# Designing a minibinder for a DinB-like protein

The target is a DinB-like domain-containing protein from Gemmatimonadota.

Target sequence: MHSRLAELSAHLAHQRRILLDVASSVPADSWQTRPGDGDGWSVSEILEHLYRVERGAAAVLTKRIAKAREAGHPEETESGSVLGTLEQFRVSELDRKLVAPELVRPTENADRETVERWLAESRAALDAAIATGDGLALGTIRHTHLRFGELDLYQWLLFVAEHEKRHTAQLRDVARQLVPAS

Starting binder sequence: MSFDYRKYLEETIPDVVRILGREIMKEYGLTQEELEEIFREKLKTLSEEEKDRIFEAYTSEILAHV

Predicted structure:
């Protein structure tokens, strides 16, 4: 695997381990409990949201890579790290009040077993998308993010990790509210 | 080779309808399940261009949130 994709895959895996460690600090029978007066998201709802974003990103990457290969897109010749390429947007530090319009609010609030299976499925889809792009110059394939403008496909992969990092911070706050003597 | 829009959209019909079909459901008095059935059948005959537009609209909405 090209070094840029290996780096991004390792970053994604590292962030996923942190997310799941935080989620596991909450007893399974509390994963569907909404904190506060029921206005916040439960553990399961946070994970459902991450599943839908990751699955959507995987589909976008799969489509854009397939189209680029059909068009004879050039091979990757650069090896420099891409991990810092979204820092100006501060994706992982965004205020949660800015992010969750009612339209995309999680709807299922599924049990732990179901939502863990969903996350495994969306990660497998993302890994498959990454594998289809190996060797391509992904830094010159772009797709517009409605909030951040044009991002290249390396930046889209980094966005998945940084978005998950932001919601991991949200998850820590929920865990503090649900587990009184942590 | 080419991206399989039909497979992806079939797997996401509930979300596609909920997010993109809300105004249609209100205008025609359709339930979520009724519009899902209509969309599933329509998906069999949509052009690749029409499927691409639905895919792009749906993924843009899902991915806009941080």
């Amino acid at each position: 695997m090209h070094s840029r994709l290996a780096e991004l895959s390792a970053h994604l895996a590292h962030q996923r381990r942190i997310l799941l460690d935080v989620a596991s600090s909450v007893p399974a029978d509390s994963w569907q409990t909404r904190p506060g007066d029921g206005d916040g998201w439960s553990v399961s709802e946070i994970l459902e949201h991450l599943y839908r974003v990751e699955r959507g990103a995987a589909a976008v990457l799969t489509k854009r890579i397939a189209k680029a290969r059909e068009a004879g897109h050039p091979e990757e010749t650069e090896s420099g790290s891409v991990l810092g390429t979204l820092e100006q947007f501060r994706v992982s530090e965004l205020d949660r009040k800015l992010v969750a319009p009612e339209l995309v609010r999680p709807t299922e609030n599924a049990d732990r077993e179901t939502v863990e299976r969903w996350l495994a499925e969306s990660r497998a889809a993302l890994d498959a998308a990454i594998a289809t792009g190996d060797g391509l110059a992904l830094g010159t394939i772009r797709h517009t993010h409605l909030r951040f403008g044009e991002l290249d496909l390396y930046q889209w992969l980094l966005f998945v990790a940084e978005h998950e990092k932001r919601h991991t911070a949200q998850l820590r706050d929920v865990a503090r509210q649900l587990v009184p003597a942590s | 080779m080419s991206f399989d829009y039909r497979k992806y959209l079939e797997e996401t019909i509930p979300d596609v309808v909920r997010i993109l079909g809300r105004e249609i459901m209100k205008e025609y008095g359709l339930t979520q399940e009724e519009l899902e059935e209509i969309f599933r059948e329509k998906l069999k005959t949509l052009s690749e261009e029409e499927k691409d537009r639905i895919f792009e609209a749906y993924t843009s909405e899902i991915l806009a949130h941080v």

All structures and outcomes here are predictions from computer models, not measurements.

## The surface around target Lys63

What does Asp52Thr + Phe55Val do? In binder helix 3, Asp52 forms a salt bridge with target Lys63, and Phe55 rests on target Ala59, Val60 and Lys63. The variant is a far poorer predicted binder than the starting design, which remains the parent sequence. It has no reliable pose. Losing the charge, the ring or both could be responsible.

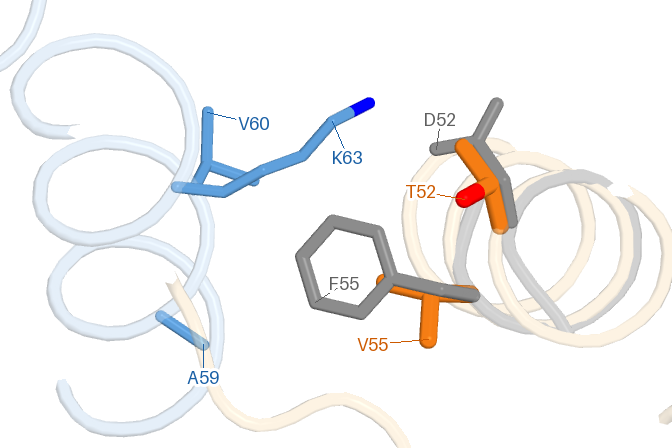
Phe55Val + Asp52Thr beside target Ala59, Val60 and Lys63, with old side chains gray, new ones orange and target residues blue. The close-ups each come from a single predicted structure, whose polar contacts are dashed; some don't hold up in repeat predictions, and the text doesn't count them.

How does Tyr8Thr + Glu56His fare? Binder Tyr8, in helix 1, covers target Ala59, while Glu56 in helix 3 pairs with target Lys63. The variant underperforms badly in silico and is dropped. Its placement is uncertain, and the loss of an aromatic contact cannot be separated from that of a salt bridge.

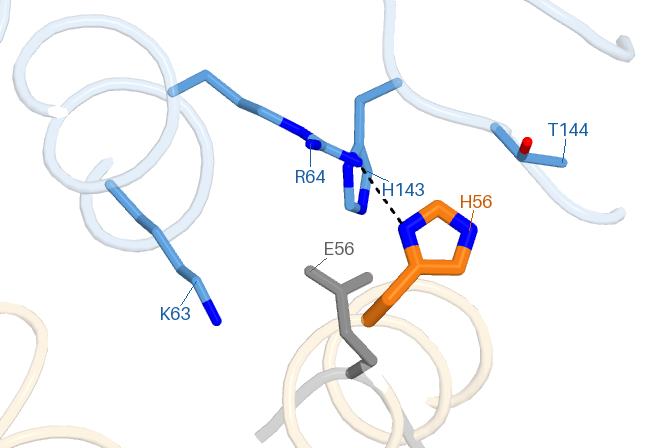
Glu56His near target Lys63, Arg64, His143 and Thr144.

## The C-terminal part of binder helix 3

What happens with Ser60Gly? Binder Ser60 sits against Leu146 in a target loop. The result is a much poorer predicted binder, so serine stays. No dependable pose emerges. Glycine removes the contacting side chain and tends to destabilize helices, and either effect may matter.

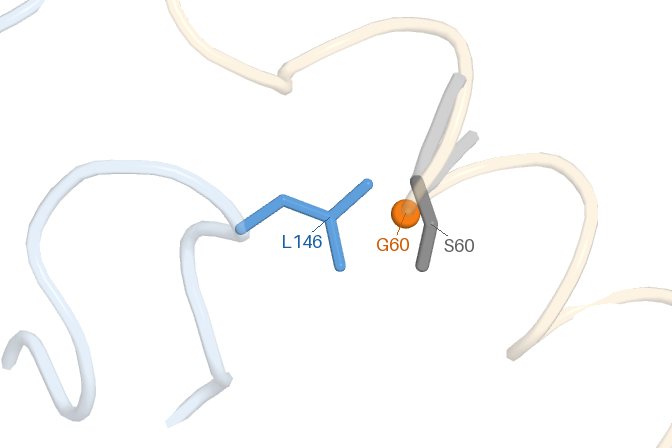
Ser60Gly beside target Leu146.

What about Leu63Arg? Binder Leu63 nestles among target Val53, Gly56, Ala57 and Trp156, and makes a backbone hydrogen bond with target His145. This variant underperforms the parent sequence in silico and is set aside. Arginine keeps that bond but lies against target His143 and Thr144 instead, and adds a main-chain hydrogen bond with target Leu146. A charged side chain probably cannot replace leucine in the nonpolar pocket.

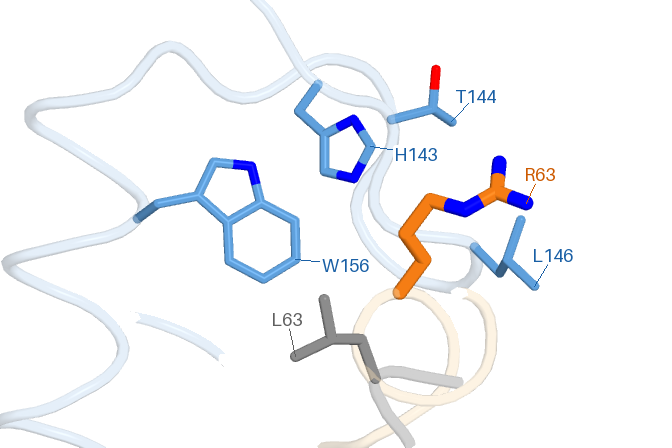
Leu63Arg with target His143, Thr144, Leu146 and Trp156.

## Binder helix 1 and its neighbors

How does Tyr8Phe + Ile62Val compare? Binder Tyr8 lies on target Ala59, and Ile62 in helix 3 only grazes target Arg52 and Val53. The variant is a better predicted binder and becomes the parent sequence. Phe8 still covers Ala59, while Val62 settles against Arg52 and Val53. Binder Thr12 now meets target Arg55, whose salt bridge passes from binder Glu11 to Asp15. A less polar ring or a closer fit at position 62 might help, but neither mutation can be credited alone.

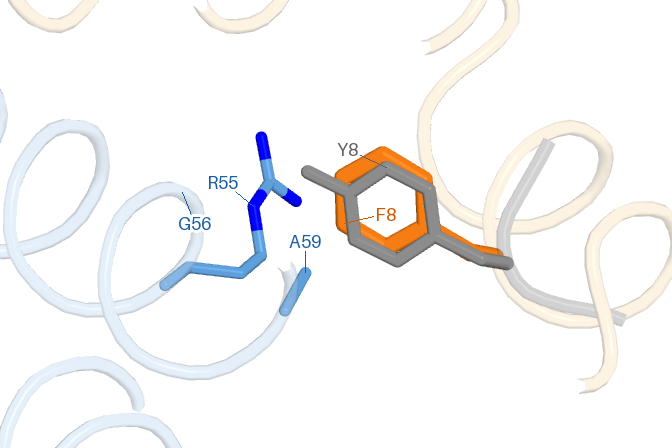
Tyr8Phe with target Arg55, Gly56 and Ala59.

What comes of Tyr5Trp + Arg22Ser? In binder helix 1, Tyr5 leans on target Lys63 and Arg22 on target Leu103. The pair underperforms by a wide margin in silico and is not kept. The model finds no convincing pose. Tryptophan may be too bulky, though serine could also cost the Leu103 contact.

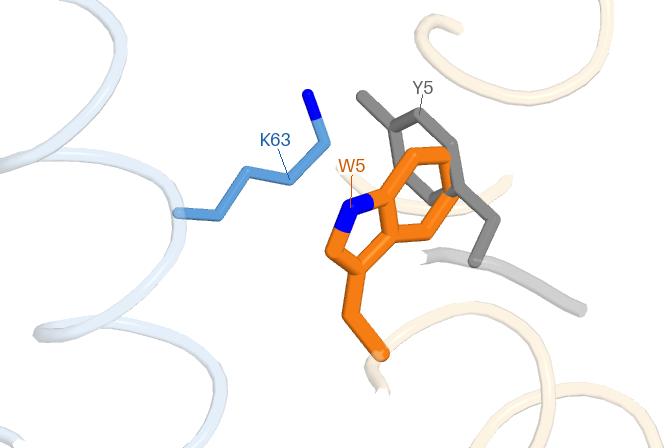
Tyr5Trp beside target Lys63.

What does Thr12Asn change? Binder Thr12 rests against target Arg55. The variant is a poorer predicted binder, and threonine is retained. Asparagine hardly reaches Arg55, and binder Asp15 loses its salt bridge to that residue. Threonine's branched shape may help hold the arginine where Asp15 can pair with it.

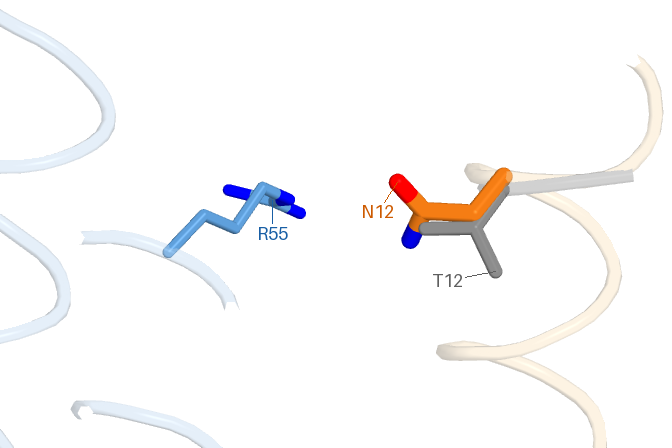
Thr12Asn beside target Arg55.

How does Phe3Thr + Phe55Ile perform? Phe3, in the binder's N-terminal loop, touches target Thr62 and Lys63, while binder Phe55 covers target Ala59, Val60 and Lys63. This is a far poorer predicted binder, and the parent sequence stands. No pose can be trusted. Smaller side chains probably leave this stretch of target helix poorly covered, although the two mutations are not tested apart.

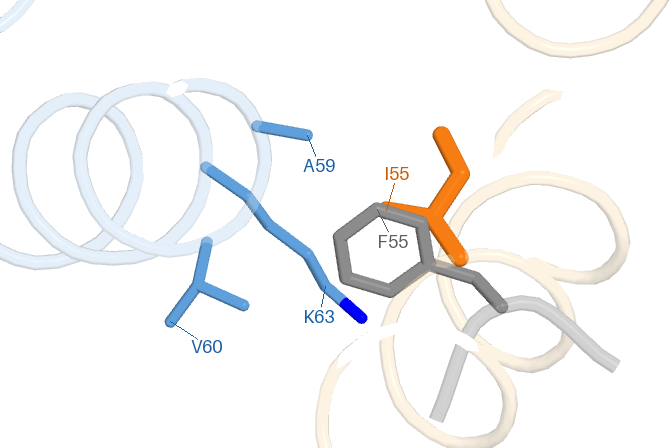
Phe55Ile with target Ala59, Val60 and Lys63.

What is the effect of Tyr5Gln? The ring of binder Tyr5 lies along target Lys63. The variant underperforms in silico and is discarded. Glutamine hydrogen-bonds to the lysine but no longer packs against it. Farther along helix 1, contacts with target Arg52, Arg55 and Leu103 are lost as others form with Glu102, Thr107 and Glu108. The hydrogen bond apparently does not make up for the missing ring.

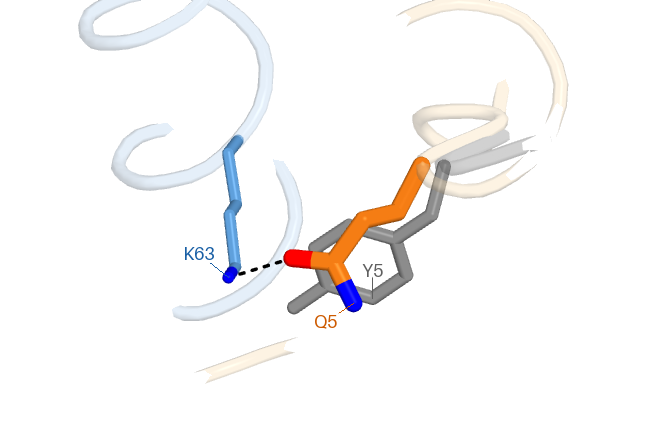
Tyr5Gln beside target Lys63.

And what of Tyr5His? Again the mutation replaces the binder tyrosine resting on target Lys63. It outperforms the parent sequence in silico and is carried forward. His5 both packs against the lysine and hydrogen-bonds to it, although binder Val62 loses its packing with target Val53. A compact polar ring seems to combine what tyrosine and glutamine each offer.

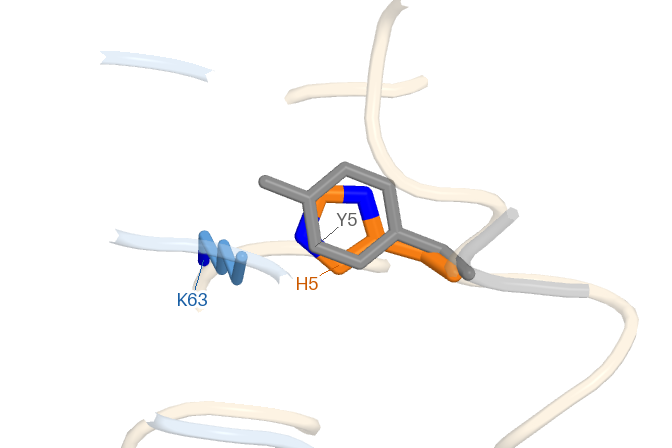
Tyr5His beside target Lys63.

## Charged and nonpolar contacts along binder helices 1 and 3

What follows from Glu56Asp? Binder Glu56 now forms salt bridges with target Lys63 and Arg64. The variant is a much poorer predicted binder, so glutamate stays. Aspartate keeps Lys63 but loses Arg64, and more distant contacts shift, including the loss of binder Thr12 against target Arg55 and binder His65 against target Val104. The charge is unchanged, which suggests that glutamate's extra reach matters.

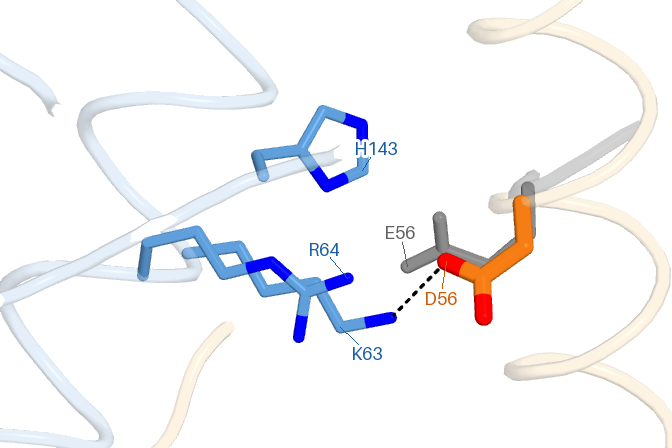
Glu56Asp with target Lys63, Arg64 and His143.

Where does Ile19Val + Arg22Asn land? Both binder residues lie in helix 1 and touch Leu103 in a target loop. The variant performs about the same in silico, and the parent sequence is kept. Val19 only brushes target Leu103 and Val104, and Asn22 has no consistent partner. Binder Ala64 also loses a backbone hydrogen bond to target Arg147. The Leu103 contacts therefore appear to contribute little.

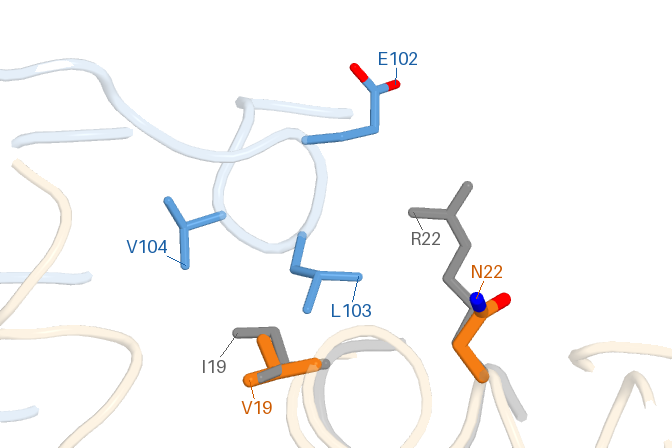
Arg22Asn + Ile19Val near target Glu102, Leu103 and Val104.

What does Phe3Leu + Asp15Trp bring? Binder Phe3 touches target Ala59, Thr62 and Lys63, and binder Asp15 pairs with target Arg52 and Arg55. The variant underperforms heavily in silico and is left behind. It yields no credible pose. Replacing an acid beside arginines with a bulky neutral ring is a plausible cause, but the loss of Phe3 may contribute.

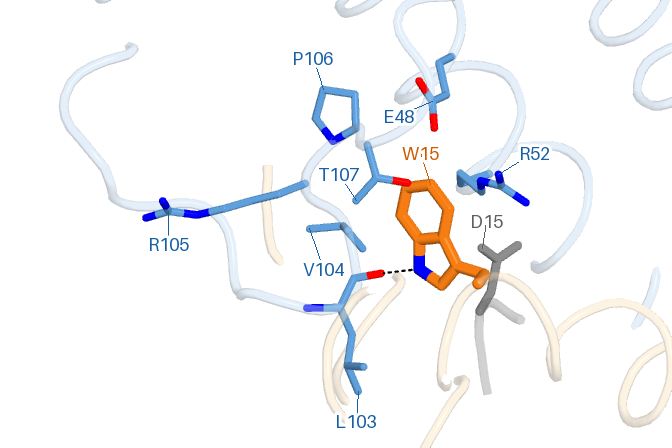
Asp15Trp with target Glu48, Arg52 and the Leu103 to Thr107 stretch.

How does Val62Thr turn out? Binder Val62 now makes only glancing contact with target Arg52, Val53 and Val104. The variant is a comparable predicted binder, and valine is kept. Threonine still skims Arg52 and Val53. Such a lightly engaged position can apparently accept a polar side chain of similar shape.

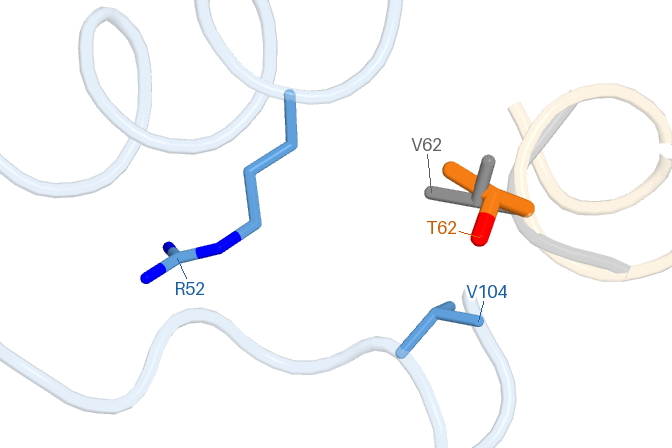
Val62Thr near target Arg52 and Val104.

What does Leu63Ile do? Binder Leu63 fills the pocket lined by target Val53, Gly56, Ala57 and Trp156. The variant is a poorer predicted binder, so leucine remains. Isoleucine keeps the backbone hydrogen bond with target His145 but trades Val53 for Phe159, and binder Ala64 loses its bond to target Arg147. Together with the arginine result, this suggests that the pocket selects for shape as well as nonpolar character.

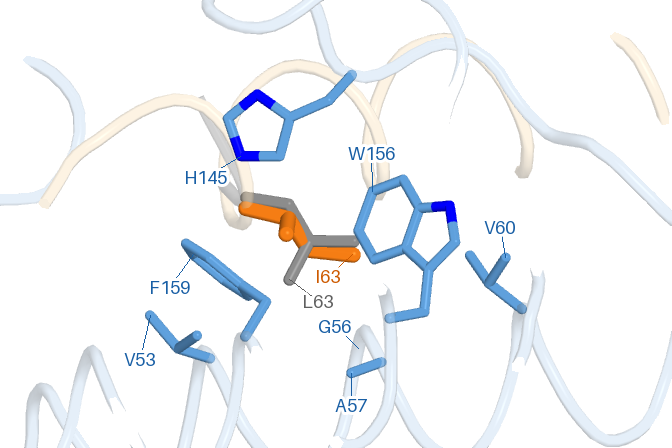
Leu63Ile with target Val53, Gly56, Ala57, Val60, His145, Trp156 and Phe159.

## The whole interface

The best design carries Tyr5His + Tyr8Phe + Ile62Val. It is a far better predicted binder than the starting design, and its interface is modeled with confidence.

Final binder sequence: MSFDHRKFLEETIPDVVRILGREIMKEYGLTQEELEEIFREKLKTLSEEEKDRIFEAYTSEVLAHV

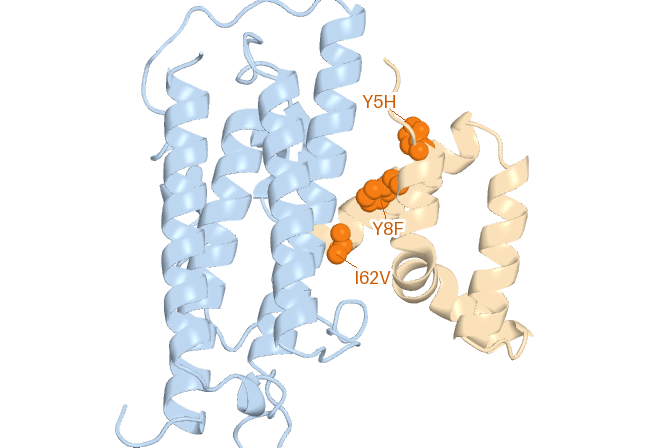
The final complex, with the target pale blue, the binder pale orange and side chains that differ from the start as orange spheres.

## What this target wants from a binder

The predictions favor rings against the target helix bearing Ala59, Val60, Thr62 and Lys63. Histidine suits binder position 5, where it both packs and hydrogen-bonds. Phenylalanines at positions 3, 8 and 55 cover the rest, though the evidence for them comes from paired mutations.

They also favor acids facing the target's basic residues. Binder Glu56 has the length to reach Lys63 and Arg64, and Thr12 appears to support the pairing of Asp15 with target Arg55. Binder Asp15 and Asp52 form salt bridges, but neither is tested alone.

Near the binder's C terminus, the models prefer leucine at position 63 in the pocket beside target Trp156, and serine over glycine at position 60. Binder positions 19, 22 and 62 tolerate the smaller or more polar replacements Val19, Asn22 and Thr62.

The predictions argue against shortening Glu56, replacing Thr12 with asparagine, giving up the aromatic cover around target Lys63, or putting a charged or differently branched side chain in the leucine pocket.